An antibody Fv against a DUF3426 domain protein

This site asks an antibody to cover exposed β-strands and glycine-rich loops on which acidic side chains lie close to arginines. Glycine offers little to grip beyond backbone, and a charge suited to one neighbor may repel the next. The target was a DUF3426 domain-containing protein from an unclassified Nitrososphaerota archaeon, possibly just one domain of it. All structures and effects on binding here were computational predictions, not measurements.

Target sequence: MPECAVELEGGEGAEVRGRVSVGYGGRYDGVSISAQVTGSNSLVSFESCNGRPAGGAKSRLFVPSGEMRDGVAEFVARVEPPVGGPHEIRVRAAIIEQHKEVESDTVFASRG

Starting Fv: VH: EVKLVESGGDLVKPGGSLKLSCAASGFTFSDYYMSWVRQTPDKRLEWVATINANGGDTYYPDSVKGRFTISRDNAKNTLYLQIDSLKSEDTAIYFCARNYVPRVMAYWGQGTSVTVSS VL: DIVMTQSPATLSVTPGDRVSLSCRASQTIYTSLHWYQQKSHESPRLLIKFASKLASGIPSRFSGSGSGSDFTLSINSVEPEDVGVYYCQNGFERPLTFGGGTKLEIK

Here is the predicted structure of the unmutated complex.
């Protein structure tokens, strides 16, 4: 099975940067990227992906397969409102094929 | 069982050309990015090419760009590497690899040896 | 190009030892660091992906840690079958580059 991997590339304060890589070369709809903050009521707002505006999508971003570059979606997001103390950011990416998840990956980052 | 078998390595003179093949079995070949990685006599590993699943996109380091061409025939489950304008520094064992994701090589073949010598 | 530097070049150990192999990147590669093992007369195999995730079929005595530019491969109790060369690989951006390797051998 082709694989899906998500990794966080840093970011400071409220900024969250990450990368989703897809090894699947068959037809798929795209990648769903979900992000949640633990320890706060703040939301993750997606600002861009592969240099394209993401429209401020809250908690979830769908990246069509045609917008993947070299099997990669590089996203920039922001925690809104910023969290002043310890918190955790959970990011999950899933390959969507024929409207169903077929593979996924999850990572966590501690902040604060 | 994932199996990758390289062939076509040979002794060639500088300036020559060679086409390497990699026969794939045990998986749906057309679903995967594939790569070539070479190991020089000093045991250093160098990535030399990656191709996406349908063959539409290819990637190379500057050291081989313009001389090496990666291609695939998905109907024959075969990956290729055309090596032109061969130089002594191209002497290496060339491994075929199936990618996990485009930048990670999960399964490697046994390699085929290319020697460039006058 | 991202330069990967591994140390030591050679590590001689006794079976049962806990060992650590170092890899340093010339710039941050976050967690896009992968480890490969090559035993004598064999091809490389993927050992650890994304700094800390074990590849399929890899024994739990292997582990990886680090992020940014400094990374460690650990074997908590070396077995004779672990003899070989270990390579780290930048997967953050192309060109994909490998470290020079650390040779693990048994005294």
């Amino acid at each position: 099975m082709p694989e899906c991997a998500v990794e966080l590339e840093g970011g400071e304060g409220a900024e969250v940067r990450g990368r989703v890589s897809v090894g699947y070369g068959g037809r798929y709809d795209g990648v769903s990227i979900s992000a949640q903050v633990t320890g706060s009521n703040s939301l993750v707002s997606f600002e861009s992906c592969n240099g394209r505006p993401a429209g401020g999508a809250k908690s979830r971003l769908f990246v069509p397969s045609g917008e993947m570059r070299d099997g990669v979606a590089e996203f920039v997001a922001r925690v809104e409102p910023p969290v002043g103390g310890p918190h955790e950011i959970r990011v999950r990416a899933a390959i969507i094929e024929q409207h169903k998840e077929v593979e996924s990956d999850t990572v966590f980052a501690s902040r604060g | 069982e994932v199996k990758l078998v390289e062939s076509g390595g040979d002794l060639v003179k500088p300036g020559g050309s060679l086409k390497l093949s990699c026969a794939a079995s045990g998986f749906t070949f057309s679903d995967y990015y594939m790569s070539w990685v070479r190991q020089t006599p000093d045991k250093r590993l160098e990535w030399v090419a990656t191709i996406n699943a349908n063959g539409g996109d290819t990637y190379y380091p500057d050291s081989v760009k313009g001389r090496f061409t990666i291609s695939r025939d998905n109907a024959k489950n075969t990956l290729y590497l055309q090596i032109d304008s061969l130089k002594s520094e191209d002497t290496a064992i060339y491994f075929c690899a199936r990618n996990y994701v485009p930048r990670v090589m999960a399964y490697w073949g046994q390699g085929t040896s290319v020697t460039v010598s006058s | 190009d991202i330069v990967m530097t591994q140390s030591p070049a050679t590590l001689s150990v006794t079976p049962g030892d806990r060992v650590s192999l170092s890899c340093r990147a010339s710039q941050t590669i976050y967690t896009s660091l992968h480890w490969y093992q090559q035993k004598s007369h064999e091809s490389p195999r993927l050992l650890i992906k994304f700094a800390s995730k074990l590849a399929s079929g890899i024994p739990s005595r292997f582990s990886g840690s680090g992020s940014g530019s400094d990374f460690t491969l650990s074997i908590n109790s070396v077995e004779p079958e672990d003899v070989g060369v270990y390579y780290c690989q930048n997967g953050f951006e192309r060109p994909l580059t490998f470290g020079g390797g650390t040779k693990l051998e048994i005294k």

Residues are numbered sequentially along each chain, without an antibody numbering scheme. Binder residues are marked heavy-chain or light-chain, and all others belong to the target. Each variant was built on and compared with the current lead, initially the starting Fv.

The first variant changed light-chain Tyr30 to Arg and light-chain Phe92 to Tyr. The tyrosine had lain against Glu9 and Gly10, hydrogen bonding to the Glu9 backbone, while the phenylalanine touched Glu9 and Arg19. Computed binding went down. The arginine formed salt bridges with Glu9 and Glu74, but the backbone bond was gone, and the new tyrosine held only Arg19. Exposed ion pairs may have been poor compensation for aromatic packing.

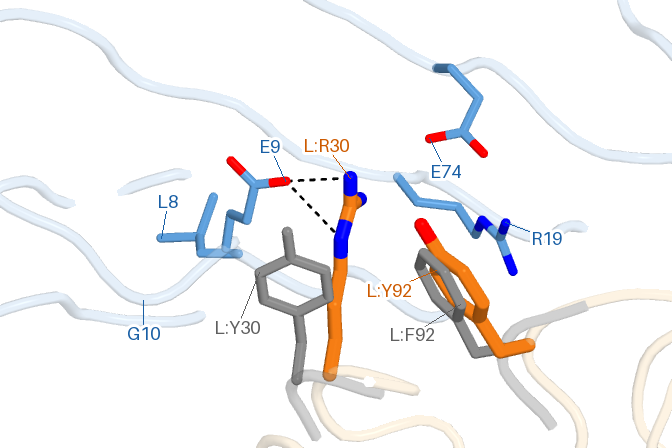
Light-chain Tyr30 to Arg and Phe92 to Tyr near Glu9, Arg19 and Glu74, with old side chains gray, new ones orange and target residues blue. Here and below, any dashes link polar atoms that lie close in one sampled model; the text follows the consensus of the predictions, so the two can differ.

Next came light-chain Phe50 to Leu and Lys53 to Arg, replacing a ring that covered Ala5 and Glu7 and a lysine paired with Asp105. The variant was predicted to bind worse. Arginine kept the salt bridge and added a hydrogen bond to the Val6 backbone, but leucine no longer reached Ala5, suggesting that this strand preferred a broad, flat side chain.

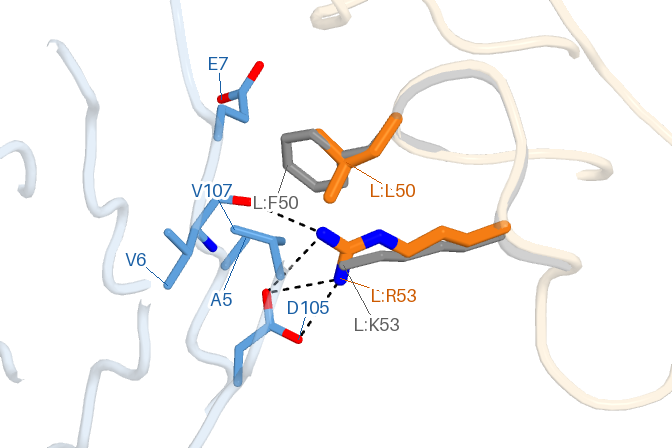
Light-chain Phe50 to Leu and Lys53 to Arg beside Ala5, Val6, Glu7 and Asp105.

Heavy-chain Tyr100, which rested on Glu3, was changed to Ser, and light-chain Arg94, salt-bridged to Asp70, to Tyr. The result was a predicted loss. Serine hydrogen bonded to Glu3, and the new tyrosine both bonded to and leaned on Asp70. With both partners still engaged, the contacts did not readily explain the decline.

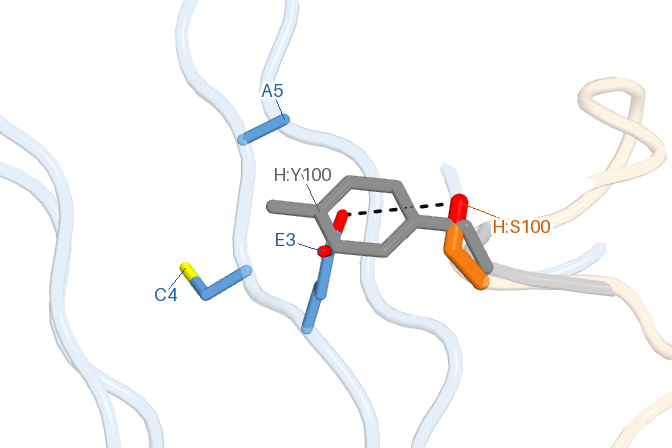
Heavy-chain Tyr100 to Ser near Glu3, Cys4 and Ala5.

Another variant took light-chain Phe92 to Gln and Arg94 to Asn, altering the residues of CDR-L3 that met Glu9, Arg19 and Asp70. Computed binding fell sharply, and the complex could not be modelled reliably. Losing a ring and a salt bridge together may have left this loop with too little to hold.

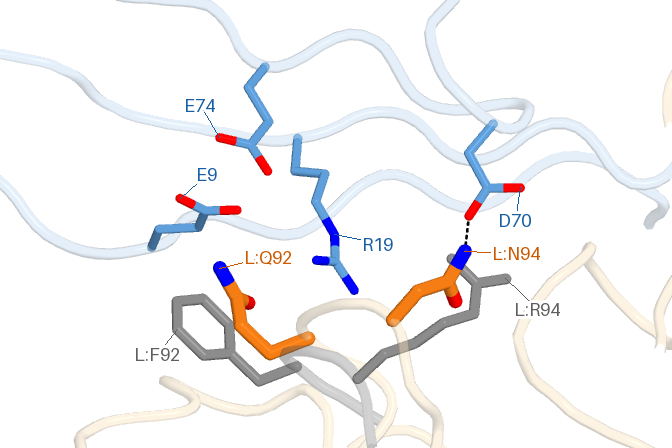
Light-chain Phe92 to Gln and Arg94 to Asn with Glu9, Arg19, Asp70 and Glu74.

Heavy-chain Ala53 to Ser was paired with light-chain Thr31 to Asp. The alanine had sat against Gly25, and the threonine only grazed Glu7 and Leu8. This Fv was predicted to bind far worse, with no dependable placement on the target. A carboxylate beside Glu7 was a plausible cause, although a hydroxyl against Gly25 could also have been costly.

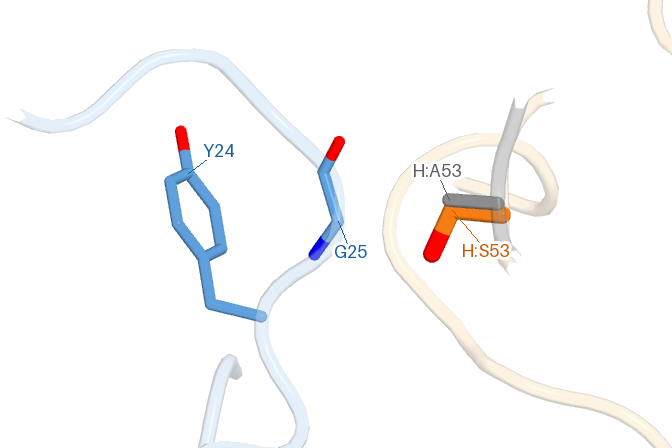
Heavy-chain Ala53 to Ser next to Tyr24 and Gly25.

Heavy-chain Ser30, at the fringe of Gly25, then went to Gly, and heavy-chain Tyr59, which contacted and hydrogen bonded to Asp70, went to His. Computed binding went up, and this variant became the current lead. Histidine preserved both interactions, while glycine made no lasting contact. Heavy-chain Tyr33 settled against Asp70, but heavy-chain Arg103 lost its salt bridge there and heavy-chain Asp57 came unfavorably close. These mixed changes gave no clear reason for the improvement.

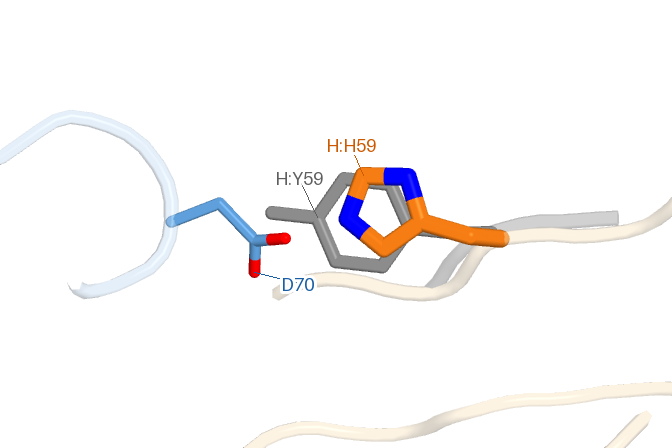
Heavy-chain Tyr59 to His beside Asp70.

Light-chain Tyr30 to Arg and Phe92 to Tyr were tried on this new background, where the original rings still met Glu9, Gly10 and Arg19. The pair again brought a predicted loss. Arginine paired with Glu9 but gave up the backbone bond, and the new tyrosine lost touch with Glu9, supporting the idea that charge did not replace packing here.

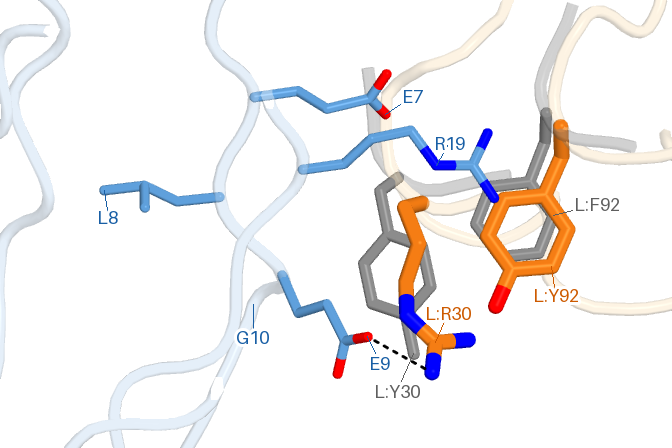
Light-chain Tyr30 to Arg and Phe92 to Tyr near Glu7, Glu9, Gly10 and Arg19.

The following variant combined heavy-chain Asp31 to Ser with light-chain Arg94 to His. The aspartate had touched Tyr24 and made a main-chain hydrogen bond with Gly25, and the arginine had paired with Asp70. It was predicted to bind worse. Serine reproduced the aspartate's contacts, whereas histidine scarcely reached Asp70, so the weakened hold on that residue was the likelier cause.

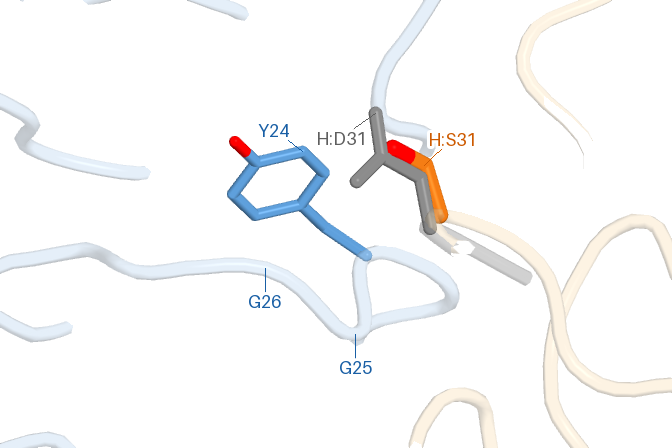
Heavy-chain Asp31 to Ser against Tyr24, Gly25 and Gly26.

Heavy-chain Arg98 to Gly, light-chain Ser32 to Lys and light-chain Phe92 to Ala were made together. The arginine had only brushed Glu3, the serine had hydrogen bonded to Glu7, and the phenylalanine had covered Glu9 and Arg19. A large predicted loss followed, and no trustworthy binding geometry emerged. Lysine may have crowded a close polar contact, alanine removed a ring, and glycine could have loosened the base of CDR-H3, but their effects could not be separated.

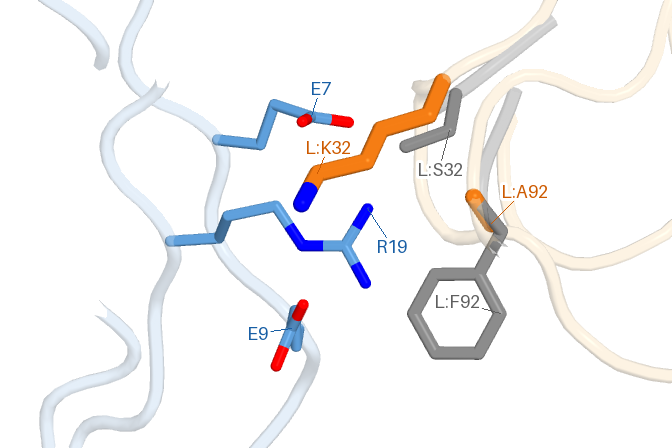
Light-chain Ser32 to Lys and Phe92 to Ala, overlaid on the earlier design's pose, with Glu7, Glu9 and Arg19.

Heavy-chain Asp31, beside Tyr24 and Gly25, was next changed to Asn, and light-chain Tyr30, on Glu9 and Gly10, to Asp. Computed binding dropped steeply. Asparagine kept the old contacts, but the new aspartate lost the tyrosine's interactions and faced Glu9 with a like charge. That repulsion probably contributed, and heavy-chain Tyr33 also let go of Asp70 and Gly71.

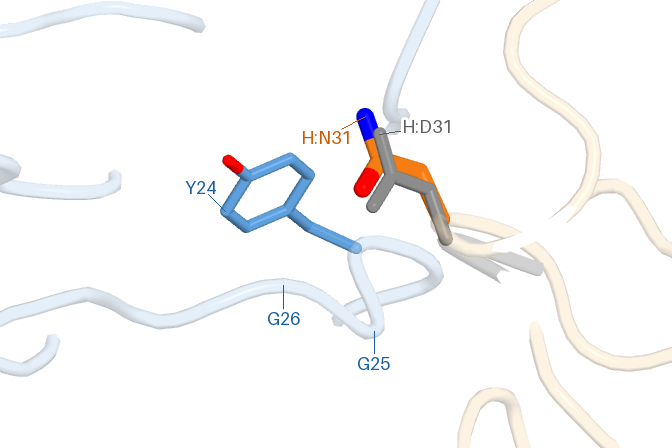
Heavy-chain Asp31 to Asn alongside Tyr24, Gly25 and Gly26.

The next variant returned heavy-chain His59 to Tyr and changed heavy-chain Tyr100 to Arg and Val101 to Phe. The old residues had touched Asp70, Glu3 and Ser21, respectively. This was a predicted gain, and all three substitutions passed into the current lead. Arginine formed a salt bridge with Glu3 and a hydrogen bond to the Met1 backbone. Phenylalanine spread across Glu3, Cys4 and Ala5 on one strand and Ser21, Val22 and Gly23 on another, where small side chains presumably left room for a ring. The restored tyrosine hardly met Asp70, so the CDR-H3 pair was the likely source, though neither was tested alone.

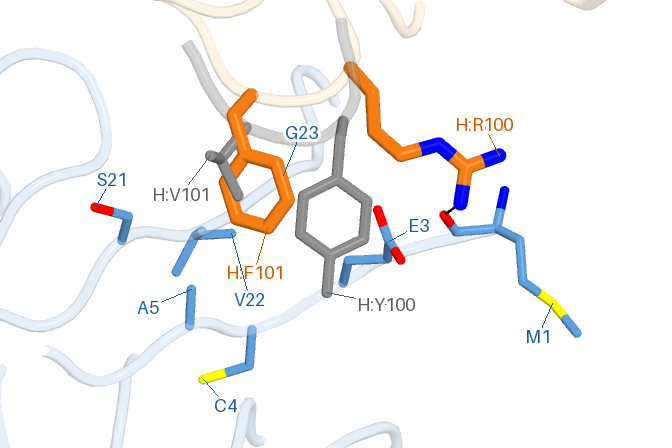
Heavy-chain Tyr100 to Arg and Val101 to Phe with Met1, Glu3, Ala5, Ser21 and Gly23.

Heavy-chain Arg100 to Tyr and Phe101 to Pro then replaced the residues holding Met1, Glu3 and those two strands. The variant was predicted to bind much worse and could not be placed with confidence. Tyrosine had been accommodated at this position earlier, which cast suspicion on proline, since it both removed the aromatic surface and constrained the loop.

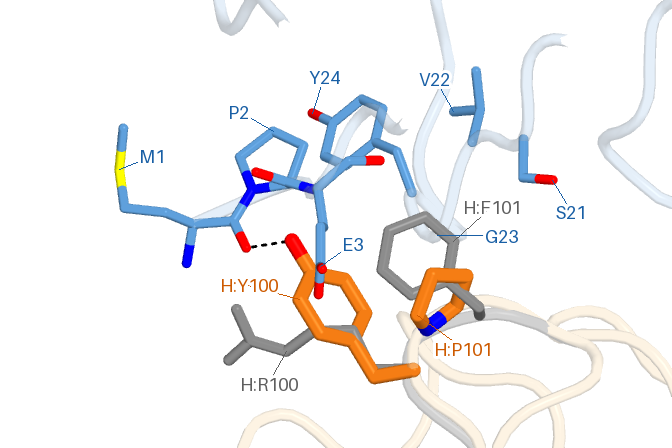
Heavy-chain Arg100 to Tyr and Phe101 to Pro near Met1, Glu3, Ser21, Gly23 and Tyr24.

Light-chain Tyr30 to Phe came with light-chain Thr31 to Ser. In the current lead, the tyrosine lay among Glu7, Glu9, Gly18 and Arg19, and the threonine hydrogen bonded to Glu7. Computed binding was essentially unchanged, and the lead was retained. Phenylalanine made the same contacts, suggesting that the ring mattered more than its hydroxyl, and serine kept the backbone bond to Glu7.

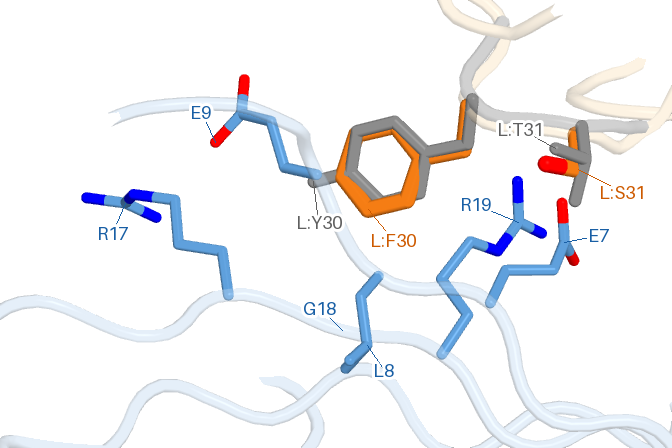
Light-chain Tyr30 to Phe and Thr31 to Ser with Glu7, Glu9, Gly18 and Arg19.

Heavy-chain Tyr32, by now only skimming Gly25, was changed to Asn, together with light-chain Arg94 to Tyr at the Asp70 salt bridge. The variant was predicted to bind better and became the current lead. Asparagine remained peripheral, while the new tyrosine lay against Asp70 and hydrogen bonded to it. Packing plus a neutral donor may have suited an aspartate already paired with heavy-chain Arg103. However, the same substitution had been part of an earlier predicted loss, so its value depended on context or was masked by its partner there.

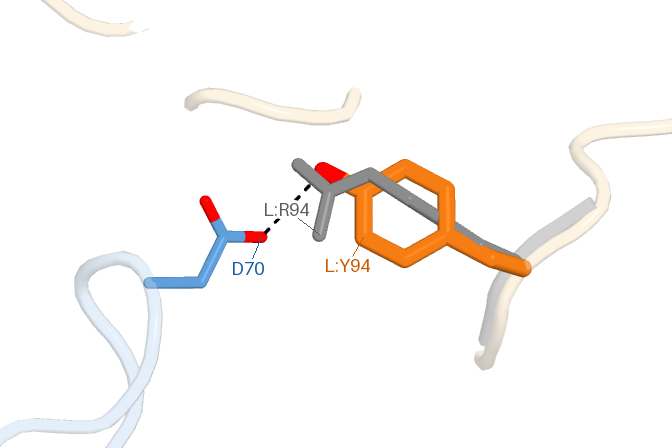
Light-chain Arg94 to Tyr beside Asp70.

Another variant made heavy-chain Tyr33 to Asp, heavy-chain Arg100 to Ser and light-chain Ser32 to Thr. The tyrosine had bridged Gly25 and Asp70, the arginine had held Met1, Glu3 and Tyr24, and the serine had bonded to Glu7. Computed binding went down heavily. Threonine kept the Glu7 bonds and added one to Arg19, but the new serine managed only a hydrogen bond to Glu3, and aspartate put negative charge beside Asp70. The heavy-chain substitutions therefore seemed the likelier culprits.

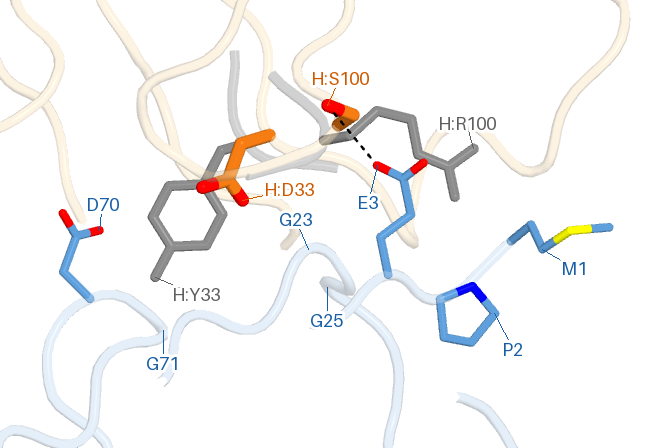
Heavy-chain Tyr33 to Asp and Arg100 to Ser near Met1, Glu3, Gly25 and Asp70.

The best design overall carried heavy-chain Ser30 to Gly, Tyr32 to Asn, Tyr100 to Arg and Val101 to Phe, plus light-chain Arg94 to Tyr. It was predicted to bind far better than the starting Fv, with a confidently modelled interface.

Final Fv: VH: EVKLVESGGDLVKPGGSLKLSCAASGFTFGDNYMSWVRQTPDKRLEWVATINANGGDTYYPDSVKGRFTISRDNAKNTLYLQIDSLKSEDTAIYFCARNRFPRVMAYWGQGTSVTVSS VL: DIVMTQSPATLSVTPGDRVSLSCRASQTIYTSLHWYQQKSHESPRLLIKFASKLASGIPSRFSGSGSGSDFTLSINSVEPEDVGVYYCQNGFEYPLTFGGGTKLEIK

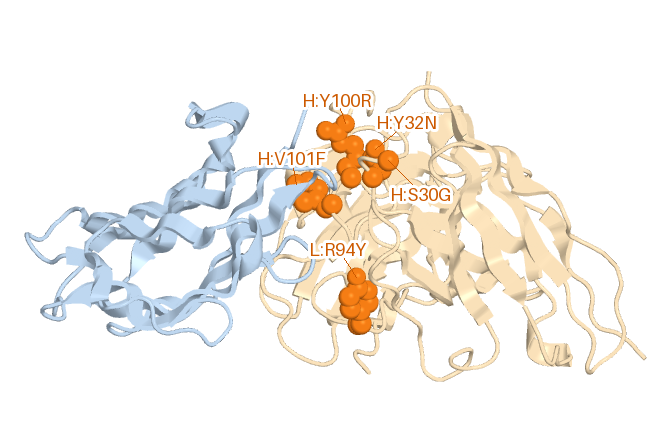
The final complex, with the target pale blue, the binder pale orange and side chains that differ from the start as orange spheres.

For this target, the predictions favored aromatic rings over the strands, with positive charges at selected acids. CDR-H3 did best with arginine at heavy-chain 100 for Glu3 and the Met1 backbone, and phenylalanine at heavy-chain 101 across the small residues around Ala5 and Gly23. Rings at light-chain 30, 50 and 92 covered the stretch from Ala5 to Glu9 and Arg19, small hydroxyl residues at light-chain 31 and 32 bonded to Glu7, and light-chain Lys49 and Lys53 paired with Glu3 and Asp105. Asp70 was best enclosed by tyrosines at heavy-chain 33 and 59 and light-chain 94, alongside heavy-chain Pro102 and Arg103, while heavy-chain 31 met the Gly25 loop largely through backbone.

With the caveat that substitutions were always tested in combination, the predictions argued against acidic residues facing Glu7, Glu9 or Asp70, against serine at heavy-chain 100 or proline at heavy-chain 101, and against trading the light-chain rings for smaller or charged side chains, even when a new salt bridge was on offer.